User: The target is 9562_t:CDS:1 from Paraglomus, possibly one domain of it: MEKWSSREDKALVKLYSVCGFQWITISHMLGTKSAYQCAQRWRNALQPGINTNSFTLFEREAVKELYCIHGARWSRISSCLPGRTPEMVKAVWEQMQAEERIRVQMSIQKLLN

The starting design is an 85-residue minibinder: SNLSPAEKAAALKKYAKQILGNLKDFVQYLNAVKDSGEDPELAKELEAKEDILIPIIKNFYSLAAKGDVEGAKQALEKFIAVANS

Folding the sequences together gives this model.
């Protein structure tokens, strides 16, 4: 995943307001990201209605249950959660799995001490 | 209503379990119908109903994010009614 600075995000929003869907033009003017990267950043993070706040505990429980229902069908899961994209849902799921792995590791270490 | 923040959170958590539990049952039934291949028209009807149910769930989570417990309950009731229609 390509890192996006705050400056790049602000520039992308401004360029979109002028150029619309002209991602090749936007990419050339931005100078640091490809047209595909610009379109993806807009779709996943910057367009109106995206909720960039951390997932609440309530939302994390919903992701767990929806994964149980749908599996890794991230678009289906994200359709249930306002402001959350499939990429955001996948990312929070992976974070929750990593956290669980750490919790298990810490529990095992406590037993061995 | 005059629910505390903790009481609102508990109610919303309970309603979330109910709406997603009902979705789970619906999806299991839809998958069973699809996997049998015996009634492709019913499978189409159930897929169309799922398309109607998903926005209801999205609305539930939108109302819950606002702390609107009564609205969230009404969304749950609507989900159940549509799922059983």
């Amino acid at each position: 995943m390509e890192k996006w600075s705050s400056r790049e995000d602000k520039a992308l929003v401004k360029l979109y307001s002028v150029c619309g869907f002209q991602w090749i033009t936007i990419s050339h003017m931005l100078g640091t990201k490809s047209a595909y990267q610009c379109a993806q950043r807009w779709r996943n993070a910057l367009q109106p209605g995206i909720n960039t706040n951390s997932f609440t505990l309530f939302e994390r429980e919903a992701v767990k249950e929806l994964y149980c229902i749908h599996g890794a069908r991230w678009s289906r899961i994200s359709s249930c959660l306002p402001g959350r994209t499939p990429e955001m849902v996948k990312a929070v799921w992976e974070q929750m799995q990593a956290e669980e792995r750490i919790r298990v590791q810490m529990s095992i270490q406590k037993l061995l001490n | 209503s005059n629910l505390s923040p903790a009481e609102k959170a508990a109610a919303l958590k309970k309603y979330a379990k109910q709406i997603l539990g009902n979705l789970k049952d619906f999806v299991q039934y839809l998958n069973a119908v699809k996997d049998s291949g015996e009634d492709p028209e019913l499978a189409k009807e159930l897929e169309a109903k799922e398309d109607i149910l998903i926005p209801i769930i999205k609305n539930f989570y939108s109302l819950a994010a606002k702390g609107d417990v009564e609205g969230a309950k009404q969304a749950l009731e609507k989900f159940i009614a549509v799922a059983n229609s």

Where do they meet?

Advisor: All structures and binding outcomes here are computed, not measured. The binder's first helix sets Leu12 and Ala16 against target Phe58, Leu20 against target Ala62, Glu65 and Leu66, and Leu23, Lys24 and Val27 around target Ile69. Its second helix covers target Phe58, Ala62 and Ser79 through Pro82. Each round makes substitutions in the running best, initially this binder.

User: Is leucine in place of Ile57 likely to harm binding?

Advisor: Yes, it is predicted to be very harmful. Ile57, on the second helix, rests against target Cys80, and with leucine no reliable complex emerges. The two are equal in size, so branching probably matters. Ile57 stays.

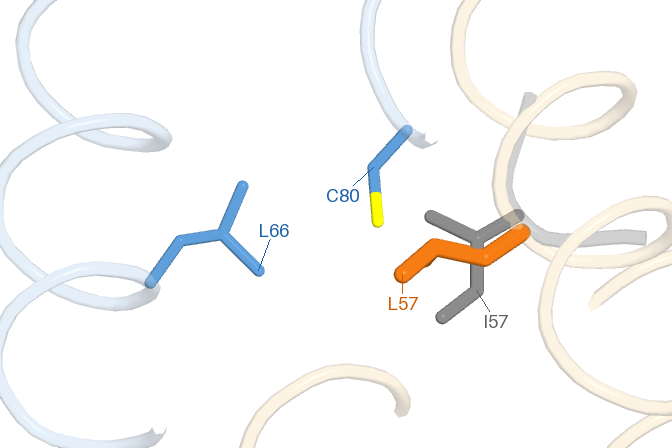
Leucine (orange) in place of Ile57 (gray), with target Leu66 and Cys80 (blue). Dashes in these pictures mark polar contacts in a single prediction; the text counts only contacts that most of the models share.

User: Characterise the effect of alanine in place of Leu23 with leucine in place of Ser62.

Advisor: Very unfavourable: predicted binding suffers, and both are dropped. Leu23 meets target Ile69, while Ser62 only grazes target Pro82. The variant cannot be placed with confidence. Lost hydrophobic cover may contribute, but neither substitution is isolated.

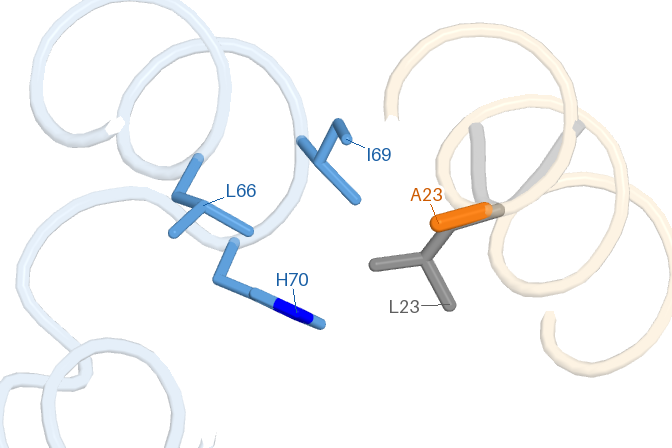
Alanine in place of Leu23, overlaid on the earlier pose, with target Leu66, Ile69 and His70.

User: Does glutamine in place of Glu50 make a better or worse binder?

Advisor: A worse one, by prediction. Glu50, on the second helix, skims target His70 and Arg76. Glutamine gains a hydrogen bond to that arginine, but perhaps gives up a more useful charge attraction. Glu50 stays.

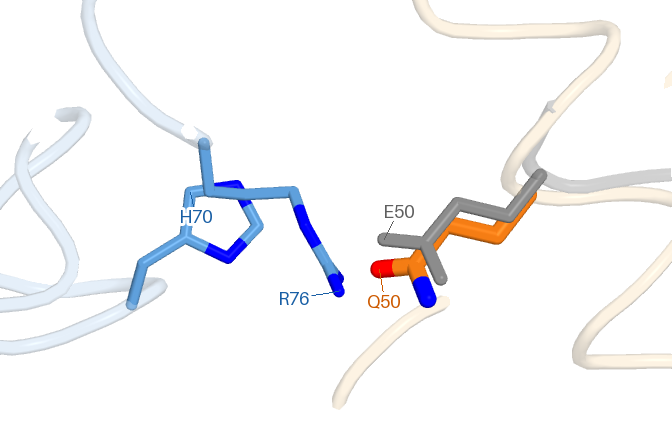
Glutamine in place of Glu50, with target His70 and Arg76.

User: Would methionine in place of Leu20 and leucine in place of Ile54 strengthen the grip?

Advisor: No, modelled binding stays roughly where it is. Methionine keeps the contacts with target Ala62, Glu65 and Leu66, while position 54 trades target Ser79 for Arg76 and retains Cys80. Both side chains remain hydrophobic, and the running best stands.

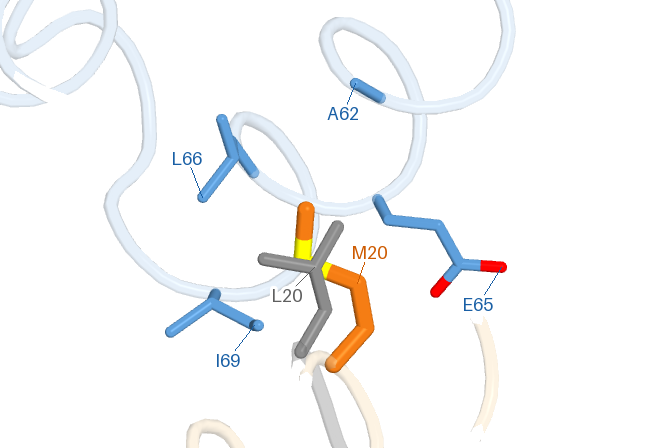
Methionine in place of Leu20, with target Ala62, Glu65, Leu66 and Ile69.

User: Say whether leucine in place of Lys58 with isoleucine in place of Tyr61 raises binding.

Advisor: It doesn't; predicted binding falls sharply. Lys58 lies against target Cys80 and Pro82, and Tyr61 spans target Phe58, Ala62, Leu81 and Pro82. The variant has no dependable placement, possibly for want of that broad ring, though either substitution could be responsible. Neither is kept.

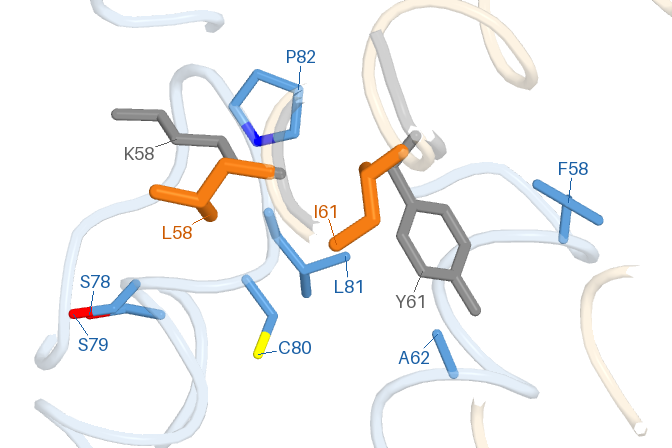
Isoleucine in place of Tyr61 and leucine in place of Lys58, overlaid on the earlier pose, with target Phe58, Cys80 and Pro82.

User: In the model, does lysine in place of Tyr61 tighten or loosen the complex?

Advisor: It loosens the modelled complex greatly, leaving the arrangement uncertain. A flexible, charged chain probably cannot replace a ring among the target's nonpolar side chains. Tyr61 stays.

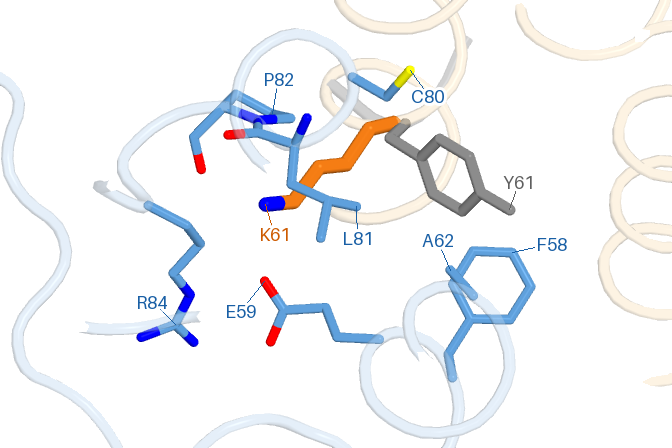
Lysine in place of Tyr61, overlaid on the earlier pose, with target Phe58, Ala62, Leu81 and Pro82.

User: Is glutamine in place of Val27 likely to be harmful?

Advisor: Yes, the predicted harm is large. Val27 touches target Ile69, and glutamine yields no trustworthy complex, suggesting that a longer, polar side chain suits this hydrophobic contact poorly. Val27 stays.

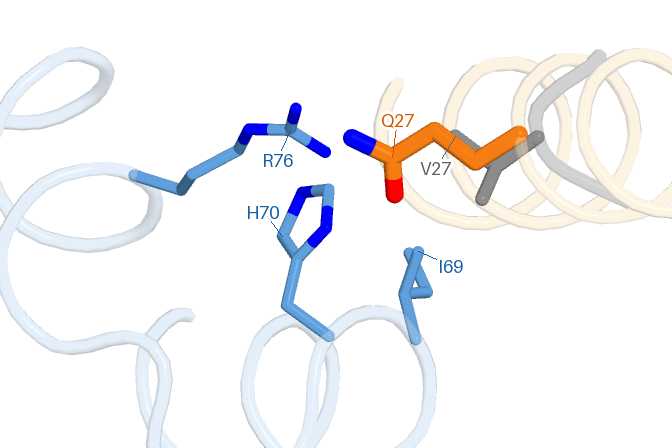
Glutamine in place of Val27, overlaid on the earlier pose, with target Ile69, His70 and Arg76.

User: What is the effect of tyrosine in place of Leu20 with valine in place of Tyr61?

Advisor: Strongly unfavourable for computed binding, so both are dropped. The original residues each meet target Ala62, whereas the variant's position is unresolved. Losing the Tyr61 ring could explain this, but so could crowding at position 20.

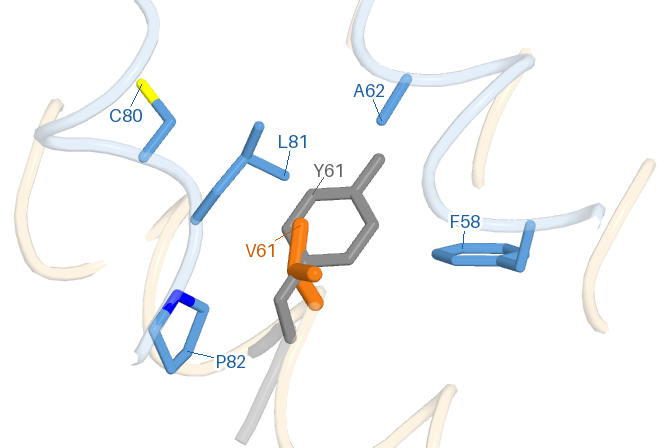
Valine in place of Tyr61, with target Phe58, Ala62, Leu81 and Pro82.

User: Is the binder better or worse with phenylalanine in place of Leu12 and serine in place of Glu50?

Advisor: Far worse, as predicted by the model, and neither is kept. Leu12 adjoins target Phe58, and Glu50 lies near target Arg76. Added bulk or lost charge might hurt, but there is no reliable new structure to consult.

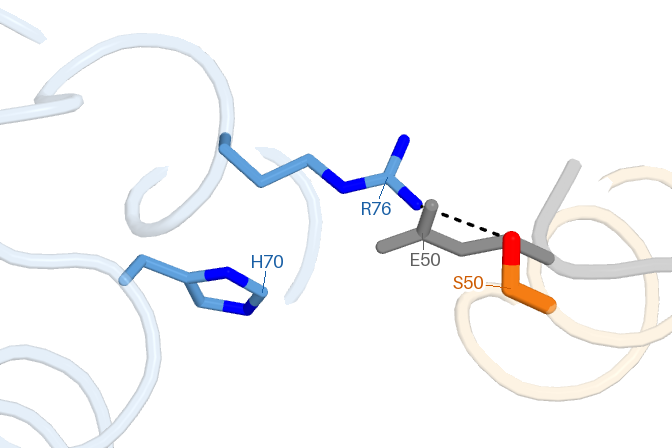
Serine in place of Glu50, with target His70 and Arg76.

User: Would histidine in place of Ile54 strengthen the grip?

Advisor: Yes, it strengthens predicted binding. Isoleucine simply leans on target Ser79 and Cys80. Histidine nestles against target His70, Arg76 and Cys80, hydrogen bonding to His70, Arg76 and Ser79 and to the Arg76 backbone. A ring that can donate and accept hydrogen bonds seems to suit this polar patch. His54 joins the running best.

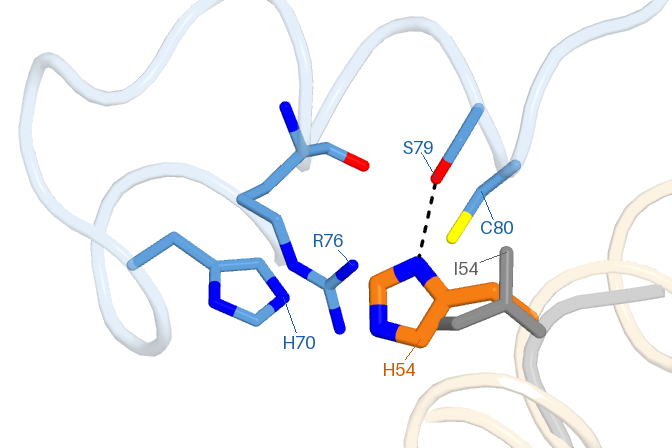
Histidine in place of Ile54, with target His70, Arg76, Ser79 and Cys80.

User: Say whether serine in place of Asn22 with asparagine in place of Lys58 raises binding.

Advisor: It does in the prediction, and both carry forward. Position 22, on the first helix, has no lasting target contact either way. Asn58 still meets target Cys80 and Pro82 and adds a hydrogen bond to the target's Ser79 backbone. That may explain the gain, though the substitutions are not separated.

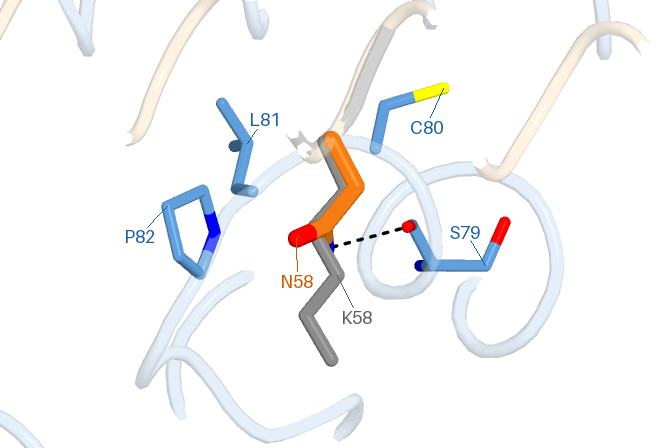
Asparagine in place of Lys58, with target Ser79 through Pro82.

User: Do tryptophan in place of Leu20 and isoleucine in place of Val27 tighten or loosen the complex?

Advisor: They loosen the modelled complex markedly. Tryptophan gains target Glu61 but loses Leu66, while isoleucine keeps target Ile69 and adds His70. The large ring may not fit where leucine does, although isoleucine could share the blame. Both are dropped.

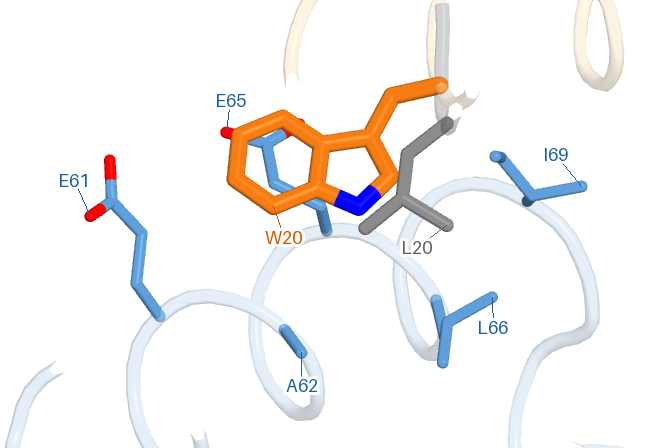
Tryptophan in place of Leu20, with target Glu61, Ala62, Glu65 and Leu66.

User: Is lysine in place of Asp25 likely to harm binding?

Advisor: No, it is predicted to help, and Lys25 enters the running best. Neither residue at this first-helix position touches the target consistently, so contacts don't explain the gain.

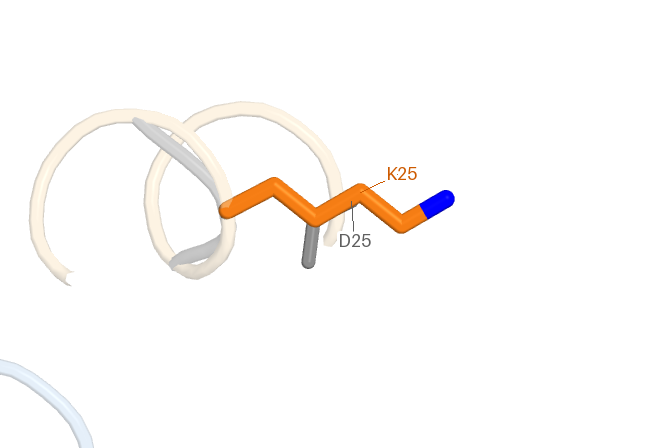
Lysine in place of Asp25, with no target residue near enough to draw.

User: Characterise the effect of arginine in place of Lys24 with isoleucine in place of His54.

Advisor: Neutral: expected binding is about the same. Arginine stays against target Ile69 and adds a salt bridge to target Glu65. Isoleucine touches target Arg76, Ser79 and Cys80 but forfeits histidine's hydrogen bonds. A gain and a loss may cancel; neither substitution is kept.

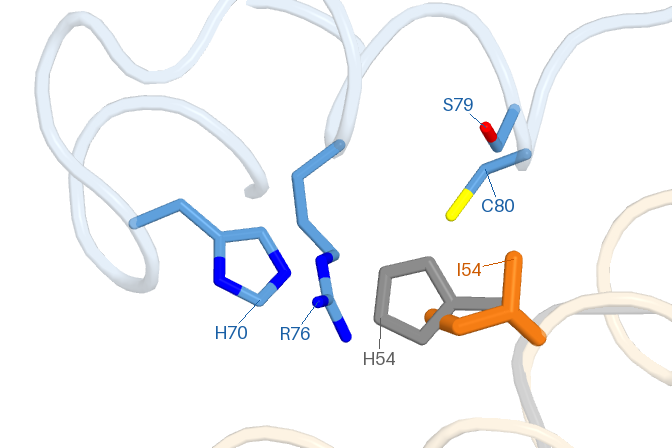
Isoleucine in place of His54, with target His70, Arg76, Ser79 and Cys80.

User: Do tyrosine in place of Lys13 and glutamate in place of Tyr61 make a better or worse binder?

Advisor: A much worse one, the model predicts. Lys13 only brushes target Phe58, which Tyr61 lies against, and the variant finds no convincing fit. Charge in the ring's nonpolar site is a plausible cause, though Tyr13's share is unknown. The running best stands.

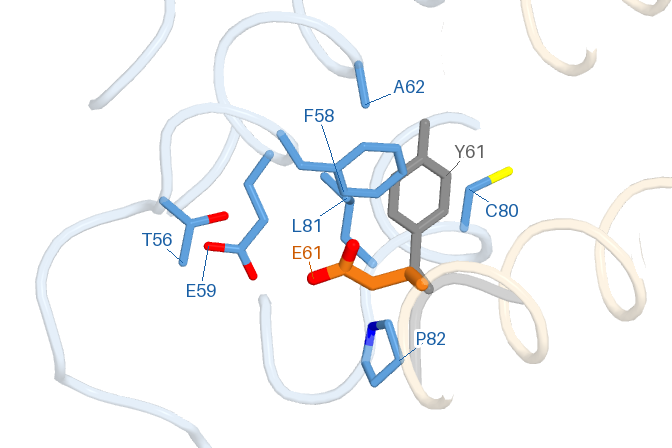
Glutamate in place of Tyr61, with target Phe58, Glu59, Leu81 and Pro82.

User: Does aspartate in place of His54 tighten or loosen the complex?

Advisor: Neither; modelled binding is comparable. Histidine's hydrogen bonds give way to a salt bridge with target Arg76, and binder Glu50 settles against that arginine too. Charge pairing may make up for the lost network. His54 stays.

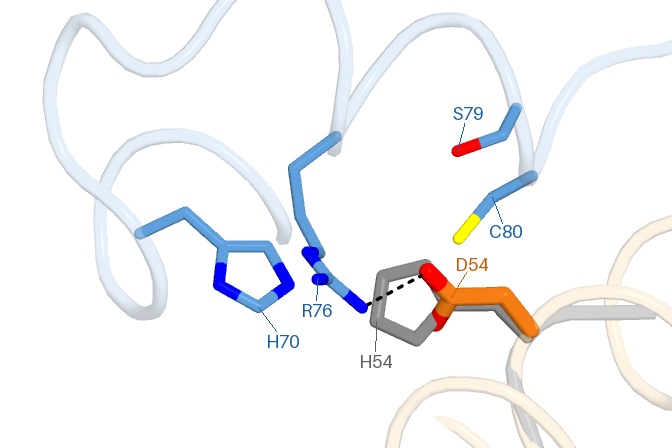
Aspartate in place of His54, with target His70, Arg76, Ser79 and Cys80.

User: Which design is best overall?

Advisor: The one carrying Ser22, Lys25, His54 and Asn58, predicted to bind far better than the start and with a confidently modelled interface: SNLSPAEKAAALKKYAKQILGSLKKFVQYLNAVKDSGEDPELAKELEAKEDILHPIINNFYSLAAKGDVEGAKQALEKFIAVANS

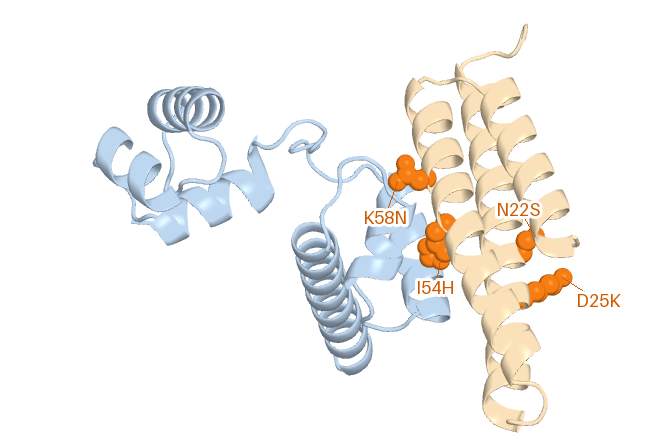
The final complex, with the target pale blue, the binder pale orange and side chains differing from the start as orange spheres.

User: What does this target want from a binder?

Advisor: The predictions favour a closely fitted hydrophobic face with a polar edge. Binder Leu12, Ala16, Ala64 and the aromatic Tyr61 gather around target Phe58, with Tyr61 also reaching the target's Leu81 and Pro82 loop. Binder Leu23, Lys24 and Val27 cover target Ile69, and Ile57 fits target Cys80. Binder position 20 appears to suit a medium hydrophobic side chain, leucine or perhaps methionine.

At the edge, they favour histidine at binder position 54, hydrogen bonding to target His70, Arg76 and Ser79, with aspartate comparable. The binder's acidic Glu50 and Asp51 form salt bridges with target Arg76 in the final design. Asn58, favoured together with Ser22, reaches the target backbone, and Lys25 helps without steady contact.

They disfavour leucine at binder position 57, glutamine at 27 or 50, and lysine at 61. Every pair that removes Tyr61 also fares badly, as do those with an aromatic ring at 12 or 20 or alanine at 23, though individual blame there is uncertain.